# Antibody variants against adhesion G protein-coupled receptor A3

The target is the Ig-like domain of human adhesion G protein-coupled receptor A3.

Target sequence: PSFYMTPSHRQVVFEGDSLPFQCMASYIDQDMQVLWYQDGRIVETDESQGIFVEKNMIHNCSLIASALTISNIQAGSTGNWGCHVQTKRGNNTRTVDIV

Starting antibody Fv, numbered sequentially along each chain: VH: QVQLVQSGAEVKKPGSSVKVSCKASGGADQIIIYSWVRQAPGQGLEYLGEVLLYTGKINYNKKFKGRVTITADKSTSTAYMELSSLRSEDTAVYYCARLEPGKGGTVIPLAYWGQGTMVTVSS VL: DVVMTQSPLSLPVTLGQPASISCRSSQSLVDDDGDNLLNWFQQRPGQSPRRLIYKASNRASGVPDRFSGSGSGTDFTLKISRVEAEDVGVYYCMQSYEIPYTFGQGTKLEIK

In silico complex, binder last:
């Protein structure tokens, strides 16, 4: 597959857990970015919430990847989380429900 | 509820340009992609391009290369489409529409539509 | 660009009867996940288009269940099980497999 995210579908979590996310896509134009979101809101690094977004990494001019970590799952960590890419070919998104 | 409100109708002369605006109201979704589609009187739909508001990244329909300029103002959540070197065949209703990144990893293109902006090009 | 061809272009239908609209693409619309990136829109007289169906067979929110979509690859169908007066308008298919997104010519549905 040319675009995927882990975890997928539905992820049951417990308060205090650490949850890593990974998103990968084919790197098909030069201005691509992987954007993370929760319930429609863009997610950026927020140390007070335990949220860490790594820089987008481009591998061999063929893949773009990004990682997101929630280091301490809390009640506010639940919801529909996802990654989104806009490319010259089209728009793609992947999501997971965190419960 | 998401609503898309466009600027008003315009009458233009050949050779001039027109700039149409589109503003989303309602909804909290920060992944906002504005698409532009036109419809000449009695004709079908034609895609012009899109912009992702957050990044400013644009995809154009290459058929309109050099004549269409799409921009966005993140601070006002407003997208703009400017068409230059107007000809009579550019007479059309110009729609903005918005993509919805759906649940379960589904992208729903052109999920919401503005009311349309009539642009009439006549000498 | 992907060419989308609709048939029929004009569809007179008796109220209460079924209607069927065909859409064909010049190339497969199946993405890497196996989803068919084909969309249907309805445009009532004097109104903006509205979404009906996405991914070939999924009804958008608020669309009556008398509308259904089917098909895969290059051949797709929109069906209305029982046409009502409010269904008058033009129906468009659109591929969202690649930019530029392209539309079929439209099918004008009328009550005869």
């Amino acid at each position: 597959p040319s675009f995927y995210m882990t975890p997928s579908h539905r992820q049951v979590v417990f308060e205090g857990d650490s949850l890593p996310f990974q998103c990968m896509a084919s790197y098909i134009d030069q201005d691509m970015q992987v954007l993370w979101y929760q319930d429609g809101r863009i997610v950026e690094t927020d140390e007070s919430q335990g949220i860490f977004v790594e820089k987008n990494m481009i591998h061999n001019c063929s893949l773009i990847a990004s990682a997101l970590t929630i280091s301490n799952i809390q009640a506010g960590s639940t919801g529909n989380w996802g990654c989104h890419v806009q490319t010259k070919r089209g728009n793609n998104t992947r999501t997971v429900d965190i419960v | 509820q998401v609503q898309l409100v466009q600027s008003g109708a315009e009458v233009k002369k050949p050779g001039s340009s027109v700039k149409v605006s589109c503003k989303a109201s309602g909804g909290a979704d920060q992944i906002i992609i504005y698409s532009w589609v036109r419809q000449a009187p009695g004709q079908g739909l034609e895609y012009l391009g899109e912009v992702l508001l957050y990044t400013g990244k644009i995809n154009y329909n290459k058929k309109f290369k050099g004549r269409v300029t799409i921009t966005a103002d993140k601070s006002t959540s407003t997208a703009y489409m400017e068409l230059s070197s107007l000809r009579s065949e550019d007479t059309a209703v110009y729609y903005c529409a918005r993509l919805e990144p759906g649940k379960g990893g589904t992208v729903i293109p052109l999920a919401y539509w503005g009311q349309g902006t009539m642009v009439t090009v006549s000498s | 660009d992907v060419v989308m061809t609709q048939s029929p272009l004009s569809l007179p239908v008796t109220l209460g009867q079924p209607a069927s609209i065909s859409c064909r693409s010049s190339q497969s619309l199946v993405d890497d996940d196996g989803d068919n990136l084909l969309n249907w829109f309805q445009q009532r007289p004097g109104q903006s288009p509205r979404r009906l169906i996405y991914k070939a067979s999924n009804r958008a929110s608020g669309v009556p269940d008398r509308f259904s979509g089917s098909g895969s690859g290059t051949d797709f169908t929109l069906k209305i099980s029982r046409v009502e007066a409010e269904d008058v308008g033009v129906y468009y298919c659109m591929q969202s497999y690649e930019i530029p997104y392209t539309f079929g010519q439209g099918t004008k549905l009328e009550i005869k």

Every structure and outcome here is a computed prediction, and no binding has been measured.

## Heavy-chain L52S, light-chain I99L

Heavy-chain Leu52 rests against target Gln86, and light-chain Ile99 against target Arg89 and Gly90. True or false: these substitutions weaken binding?

False: predicted binding strengthens, and this variant becomes the incumbent, the design that subsequent variants modify. Leu99 keeps isoleucine's contacts, including a backbone hydrogen bond with Arg89, while Ser52 only grazes Gln86. The contacts do not explain the gain.

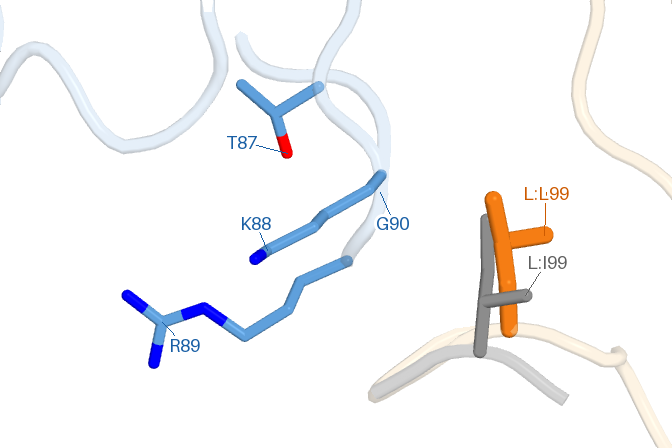
Light-chain I99L near target Arg89 and Gly90, with the old side chain gray, the new one orange and target residues blue. Each close-up shows one of several predicted models, with close polar atoms joined by dashes; the text goes by what most predictions agree on, which may be fewer bonds.

## Heavy-chain V51D, light-chain E98V

Heavy-chain Val51 brushes target Gln86, and light-chain Glu98 brushes target Arg89. What consequence does replacing both have?

Predicted binding becomes much weaker, with no reliable placement of the antibody. Aspartate may put charge where the fold needs a hydrophobic group.

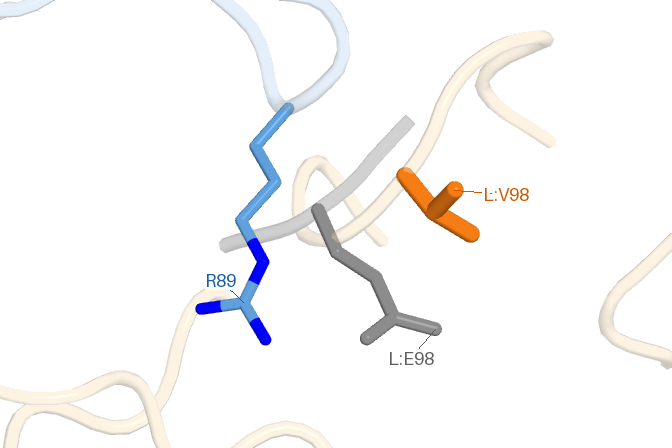
Light-chain E98V beside target Arg89.

## Heavy-chain Q30Y and E50L

Heavy-chain Gln30 skims target Gly40 and Arg41, while heavy-chain Glu50 hydrogen-bonds to target Gln86 and Asn91. Does binding go up, down or stay flat?

Sharply down, in a prediction too uncertain to assign contacts. Leucine cannot make glutamate's hydrogen bonds, a plausible cause.

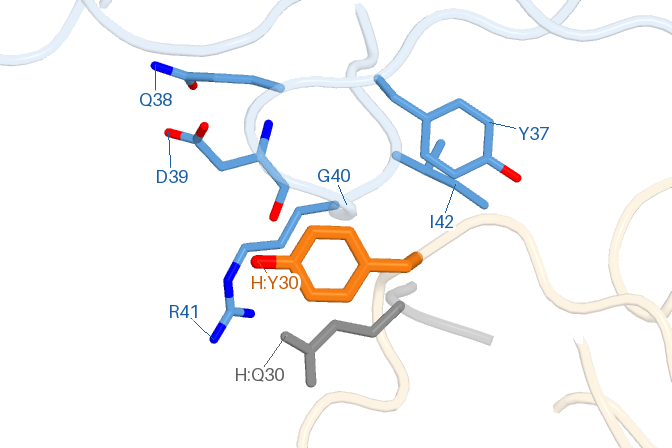
Heavy-chain Q30Y, overlaid on the incumbent's pose, near target Gly40 and Arg41.

## Heavy-chain Q30E and L99P

Heavy-chain Gln30 lightly touches target Gly40 and Arg41, and heavy-chain Leu99 lies against target His84 and Asn91. True or false: this variant binds more weakly?

True: it is predicted to be far weaker, with no dependable pose. Proline restricts the backbone and may distort CDR-H3.

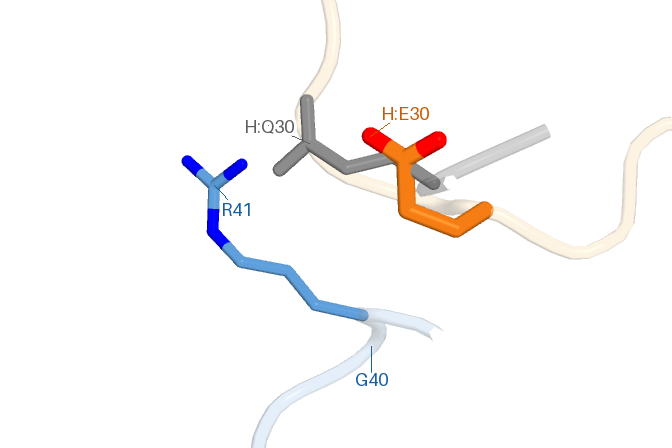
Heavy-chain Q30E beside target Gly40 and Arg41.

## Heavy-chain Q30T and K57H

Heavy-chain Gln30 borders target Gly40 and Arg41, while heavy-chain Lys57 forms salt bridges with target Asp29 and Asp31. What do these substitutions do to binding?

Modelled binding weakens greatly, and the complex is uncertain. Histidine, shorter and mostly neutral, probably suits those aspartates poorly.

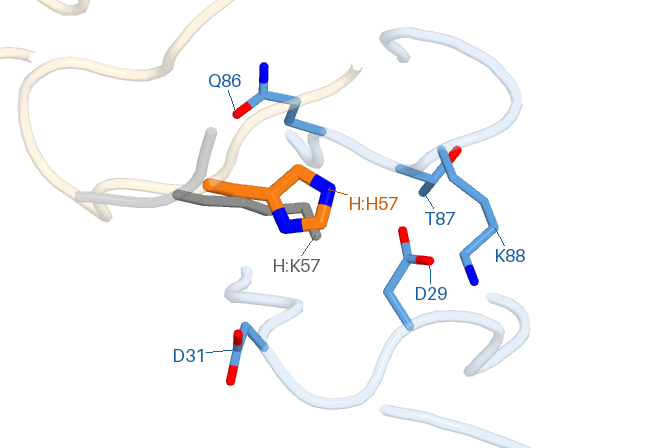
Heavy-chain K57H near target Asp29 and Asp31.

## Heavy-chain E50T and N59I

Heavy-chain Glu50 hydrogen-bonds to target Gln86 and Asn91, and heavy-chain Asn59 to target Thr87's backbone. Up, down or flat?

Far down, the prediction says, and no trustworthy pose emerges. Threonine may fall short of glutamate's partners, and isoleucine's side chain cannot hydrogen-bond.

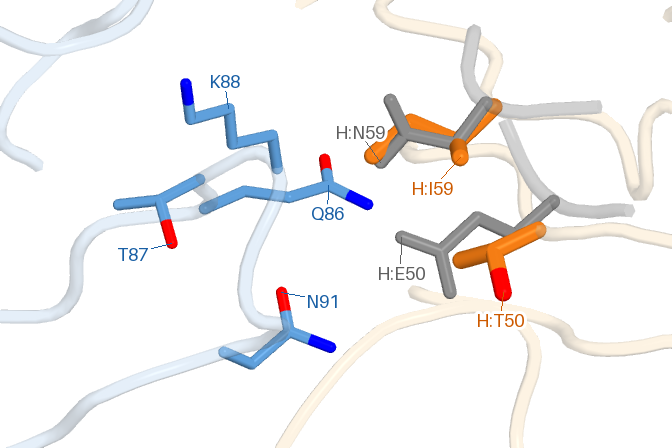
Heavy-chain E50T and N59I near target Gln86, Thr87 and Asn91.

## Heavy-chain Y34I and P101L

Heavy-chain Tyr34 has no consistent target contact, and heavy-chain Pro101 sits against target Tyr37. True or false: replacing them weakens binding?

False: predicted binding improves, making this the incumbent. Leu101 spans target Tyr37 and Thr93, while Ile34 still lacks a steady contact. Heavy-chain Gln30 gains hydrogen bonds to the backbone of target Gly40 and Ile42, as heavy-chain Asp29 loses its bond to Ile42. Leucine's reach may help, though neither substitution is tested alone.

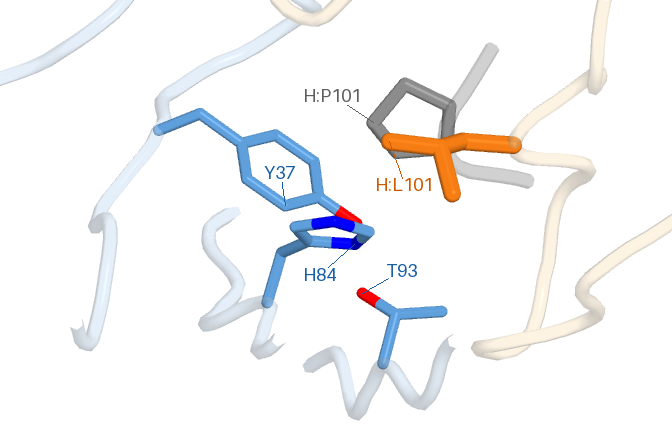
Heavy-chain P101L among target Tyr37, His84 and Thr93.

## Heavy-chain S52T and T55L

Heavy-chain Ser52 grazes target Gln86, and heavy-chain Thr55 meets target Gln33 and Leu35. What consequence does enlarging both have?

Computed binding becomes much weaker. Thr52 hydrogen-bonds to Gln86 and Leu55 keeps threonine's partners, but the backbones of heavy-chain Lys57 and Gly105 lose bonds to target Gln86 and Thr95, respectively. The added bulk may shift the loops.

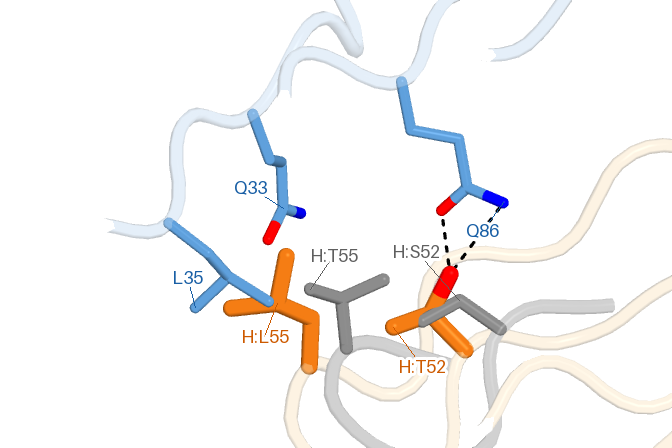
Heavy-chain S52T and T55L near target Gln33, Leu35 and Gln86.

## Light-chain D33W and L99W

Light-chain Asp33 forms a salt bridge with target Arg94, and light-chain Leu99 lines target Lys88 through Gly90. Is binding up, down or flat?

Down, by prediction. Trp33 lies against target Phe3 and Arg94, and Trp99 against Lys88 and Arg89. That packing apparently cannot repay losing the salt bridge and the backbone bond to Arg89.

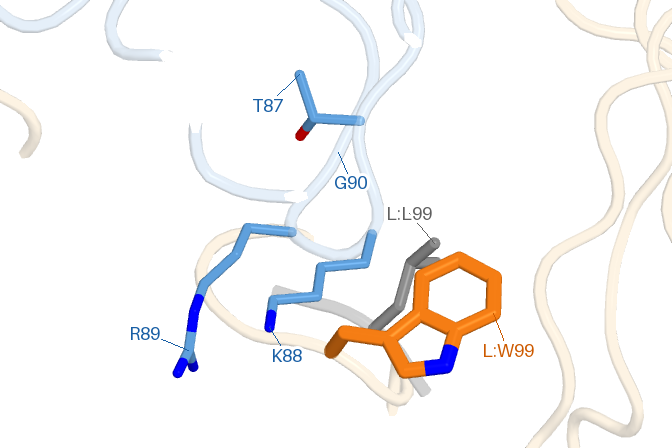
Light-chain L99W beside target Lys88, Arg89 and Gly90.

## Heavy-chain K57F, light-chain D32T

Heavy-chain Lys57 pairs with target Asp29, and light-chain Asp32 brushes target Ser2. True or false: these substitutions weaken binding?

True, predicted binding weakens. Thr32 makes only faint contact. Phe57 touches target Asp31, Gln33, Gln86 and Thr87, but the salt bridge disappears, as does heavy-chain Glu50's bond to Gln86. Those polar losses may be responsible.

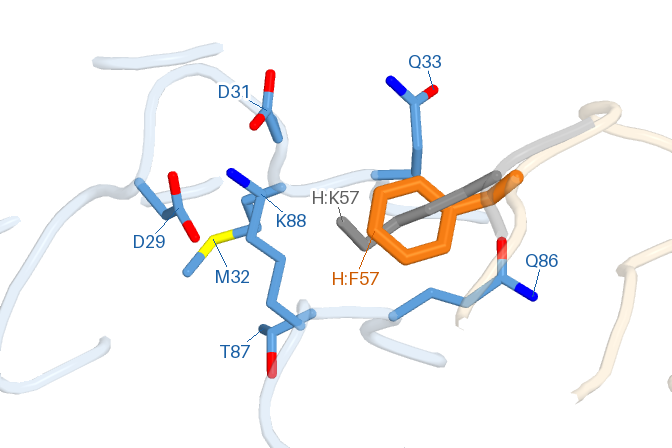
Heavy-chain K57F near target Asp29, Asp31 and Gln86.

## Heavy-chain T55L, light-chain Y97P

Heavy-chain Thr55 contacts target Gln33 and Leu35, and light-chain Tyr97 skims target Arg89. What effect does this pair have?

Essentially none is predicted, so the incumbent stays. Both new residues keep those contacts. Leu55 appears tolerable, suggesting that its earlier setback involves S52T or their combination.

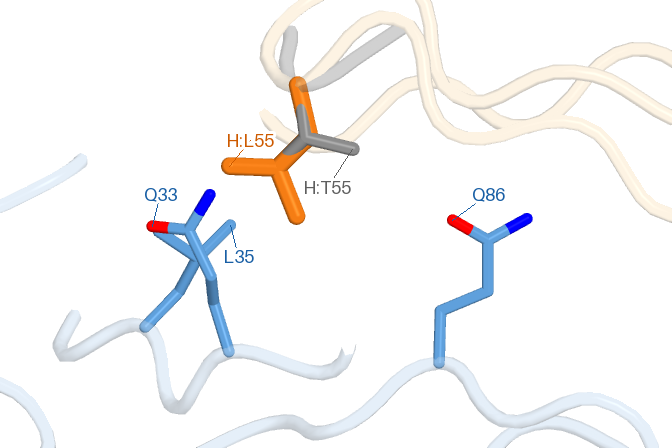
Heavy-chain T55L beside target Gln33 and Leu35.

## Heavy-chain Y54F and N59L

Heavy-chain Tyr54 covers target Leu35 and Ile42 and hydrogen-bonds to target Glu44; heavy-chain Asn59 bonds to target Thr87. Up, down or flat?

Flat in the model, leaving the incumbent in place. Both hydrogen bonds go, but Phe54 retains the hydrophobic contacts and Leu59 meets target Gln86 and Lys88, which may compensate.

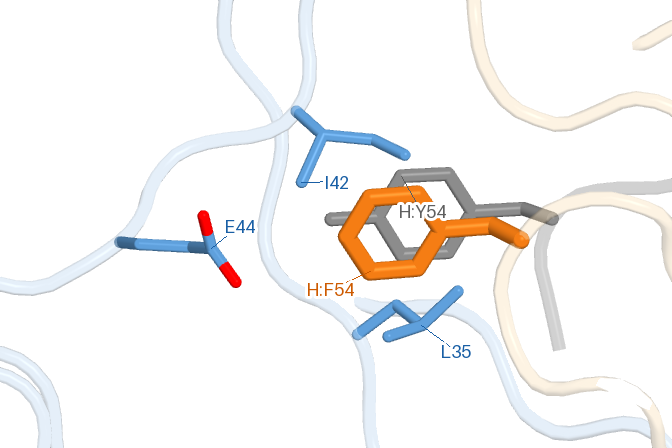
Heavy-chain Y54F near target Leu35, Ile42 and Glu44.

## Heavy-chain I33L and K57Q

Heavy-chain Ile33 leans on target Gln86, and heavy-chain Lys57 bridges to target Asp29. True or false: this variant binds more weakly?

True, and the predicted loss is large. Leu33 scarcely reaches the target, while Gln57 contacts target Gln33 and Gln86 without a salt bridge. The missing charge is again a likely contributor.

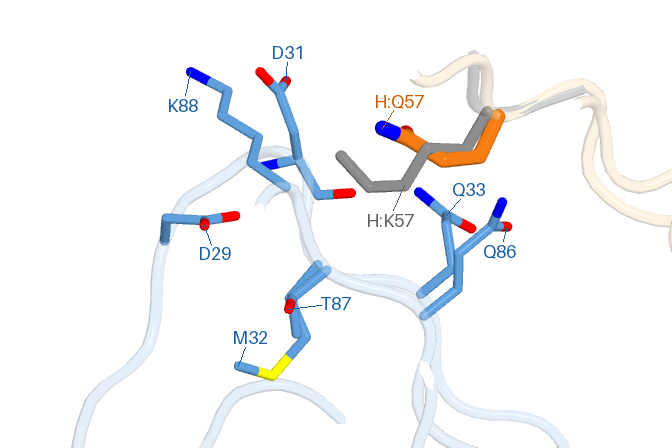
Heavy-chain K57Q near target Asp29, Gln33 and Gln86.

## Heavy-chain A28Y and Y54N

Heavy-chain Ala28 grazes target Gly40, and heavy-chain Tyr54 engages target Leu35, Ile42 and Glu44. What consequence follows from replacing both?

Predicted binding hardly changes, and the incumbent remains. Asn54 keeps only Leu35, while Tyr28's backbone hydrogen-bonds to target Arg41, perhaps offsetting the loss.

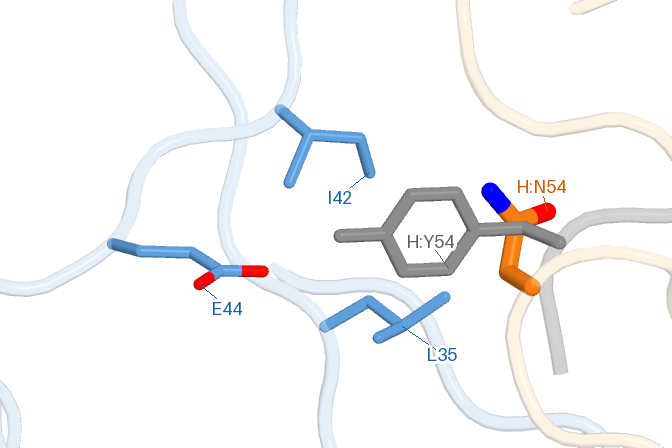
Heavy-chain Y54N near target Leu35, Ile42 and Glu44.

## Heavy-chain Y54D and T55A, light-chain L99V and Y101R

Heavy-chain Tyr54 and Thr55 share target Leu35, light-chain Leu99 lines target Lys88 through Gly90, and light-chain Tyr101 brushes target Asn91. Up, down or flat?

Steeply down, as computed. Ala55, Val99 and Arg101 hydrogen-bond to target Gln33, Lys88 and Arg89, respectively, while Asp54 touches only target Ile42. Its charge may be unwelcome near hydrophobic residues and target Glu44, but four simultaneous substitutions obscure the cause.

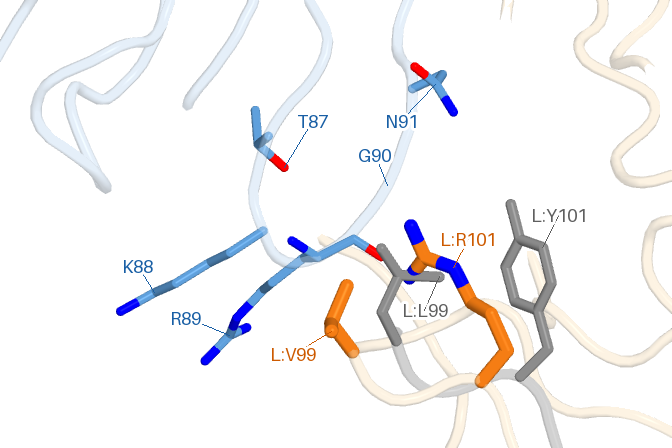
Light-chain L99V and Y101R near target Lys88, Arg89 and Asn91.

## Heavy-chain K57H, light-chain L99N

Heavy-chain Lys57 pairs with target Asp29, and light-chain Leu99 nestles against target Lys88 through Gly90. True or false: replacing them weakens binding?

True: expected binding is far weaker. His57 hydrogen-bonds to target Asp31 but forms no salt bridge, and Asn99 makes only glancing contact. Both losses probably matter.

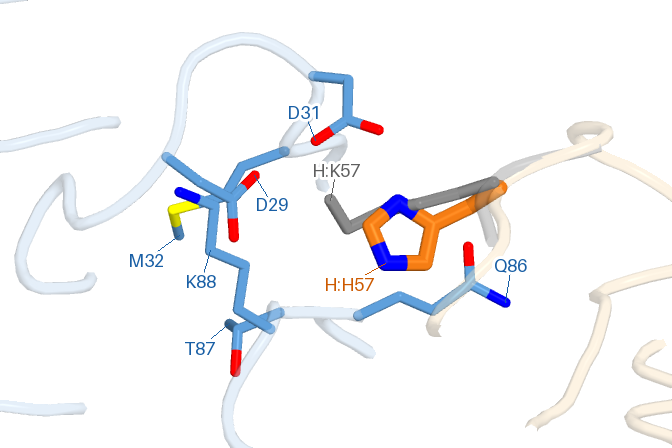
Heavy-chain K57H near target Asp29, Asp31 and Gln86.

## Heavy-chain E50Q and S52G

Heavy-chain Glu50 bonds to target Gln86 and Asn91, and heavy-chain Ser52 skims Gln86. What do these substitutions do to binding?

Very little in the prediction, so the incumbent stands. Gly52 still grazes Gln86, and Gln50 retains the Asn91 bond, suggesting that length and polarity matter more there than charge.

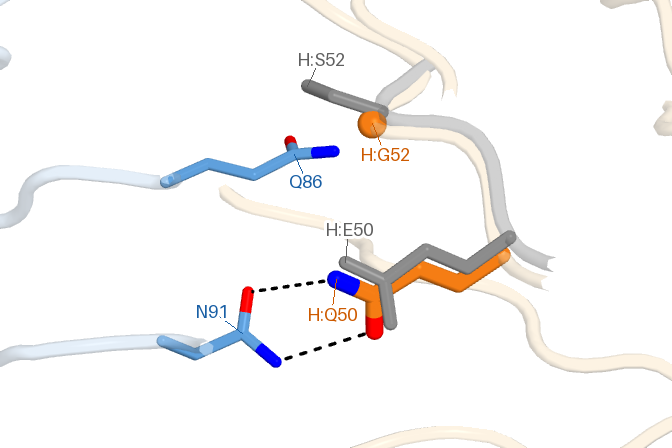
Heavy-chain E50Q and S52G beside target Gln86 and Asn91.

## Heavy-chain D29M, N59L and T106E, light-chain Y97R

Heavy-chain Asn59 bonds to target Thr87. Heavy-chain Asp29 and Thr106 and light-chain Tyr97 lightly touch target Gly40, Thr93 and Arg89, respectively. Up, down or flat?

Up, by prediction, and this variant becomes the incumbent. Met29 settles against target Tyr37 and Gly40, and Leu59 against target Gln86 and Lys88, while Glu106 stays marginal. Heavy-chain Lys103's backbone gains bonds to target Asn80 and Thr95. Together, these gains may outweigh placing Arg97 near the like-charged Arg89.

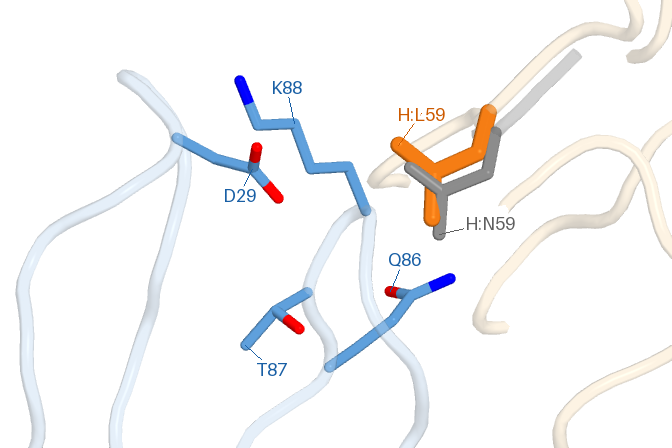
Heavy-chain N59L near target Gln86, Thr87 and Lys88.

## What the target wants from a binder

The best design, predicted to bind far better than the start, carries heavy-chain D29M, Y34I, L52S, N59L, P101L and T106E with light-chain Y97R and I99L.

Final sequence: VH: QVQLVQSGAEVKKPGSSVKVSCKASGGAMQIIIISWVRQAPGQGLEYLGEVSLYTGKILYNKKFKGRVTITADKSTSTAYMELSSLRSEDTAVYYCARLELGKGGEVIPLAYWGQGTMVTVSS VL: DVVMTQSPLSLPVTLGQPASISCRSSQSLVDDDGDNLLNWFQQRPGQSPRRLIYKASNRASGVPDRFSGSGSGTDFTLKISRVEAEDVGVYYCMQSRELPYTFGQGTKLEIK

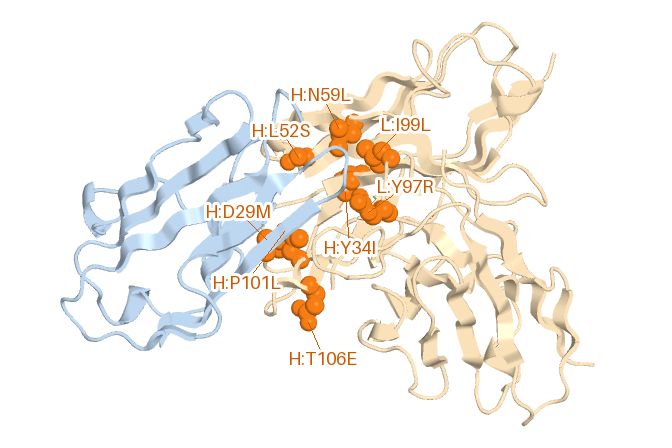
The final complex, with the target pale blue, the binder pale orange and side chains that differ from the start as orange spheres.

The predictions favor lysine at heavy-chain 57, facing target Asp29, since every variant replacing it fares worse. They also favor glutamate or glutamine at heavy-chain 50, reaching target Asn91, and, on thinner evidence, aspartate at light-chain 33, opposite target Arg94.

Around these polar contacts, the favored design uses hydrophobic side chains: heavy-chain Met29 and Ile31 at target Tyr37, heavy-chain Leu99, Leu101 and Val107 along target Asn91 through Thr93, and light-chain Leu99 at target Lys88. Heavy-chain 54 and 55 appear more permissive.

The predictions disfavor variants with aspartate at heavy-chain 51 or 54, threonine at heavy-chain 52, proline at heavy-chain 99, or tryptophan, valine or asparagine at light-chain 99. Because substitutions always come in groups, each of these preferences remains an inference.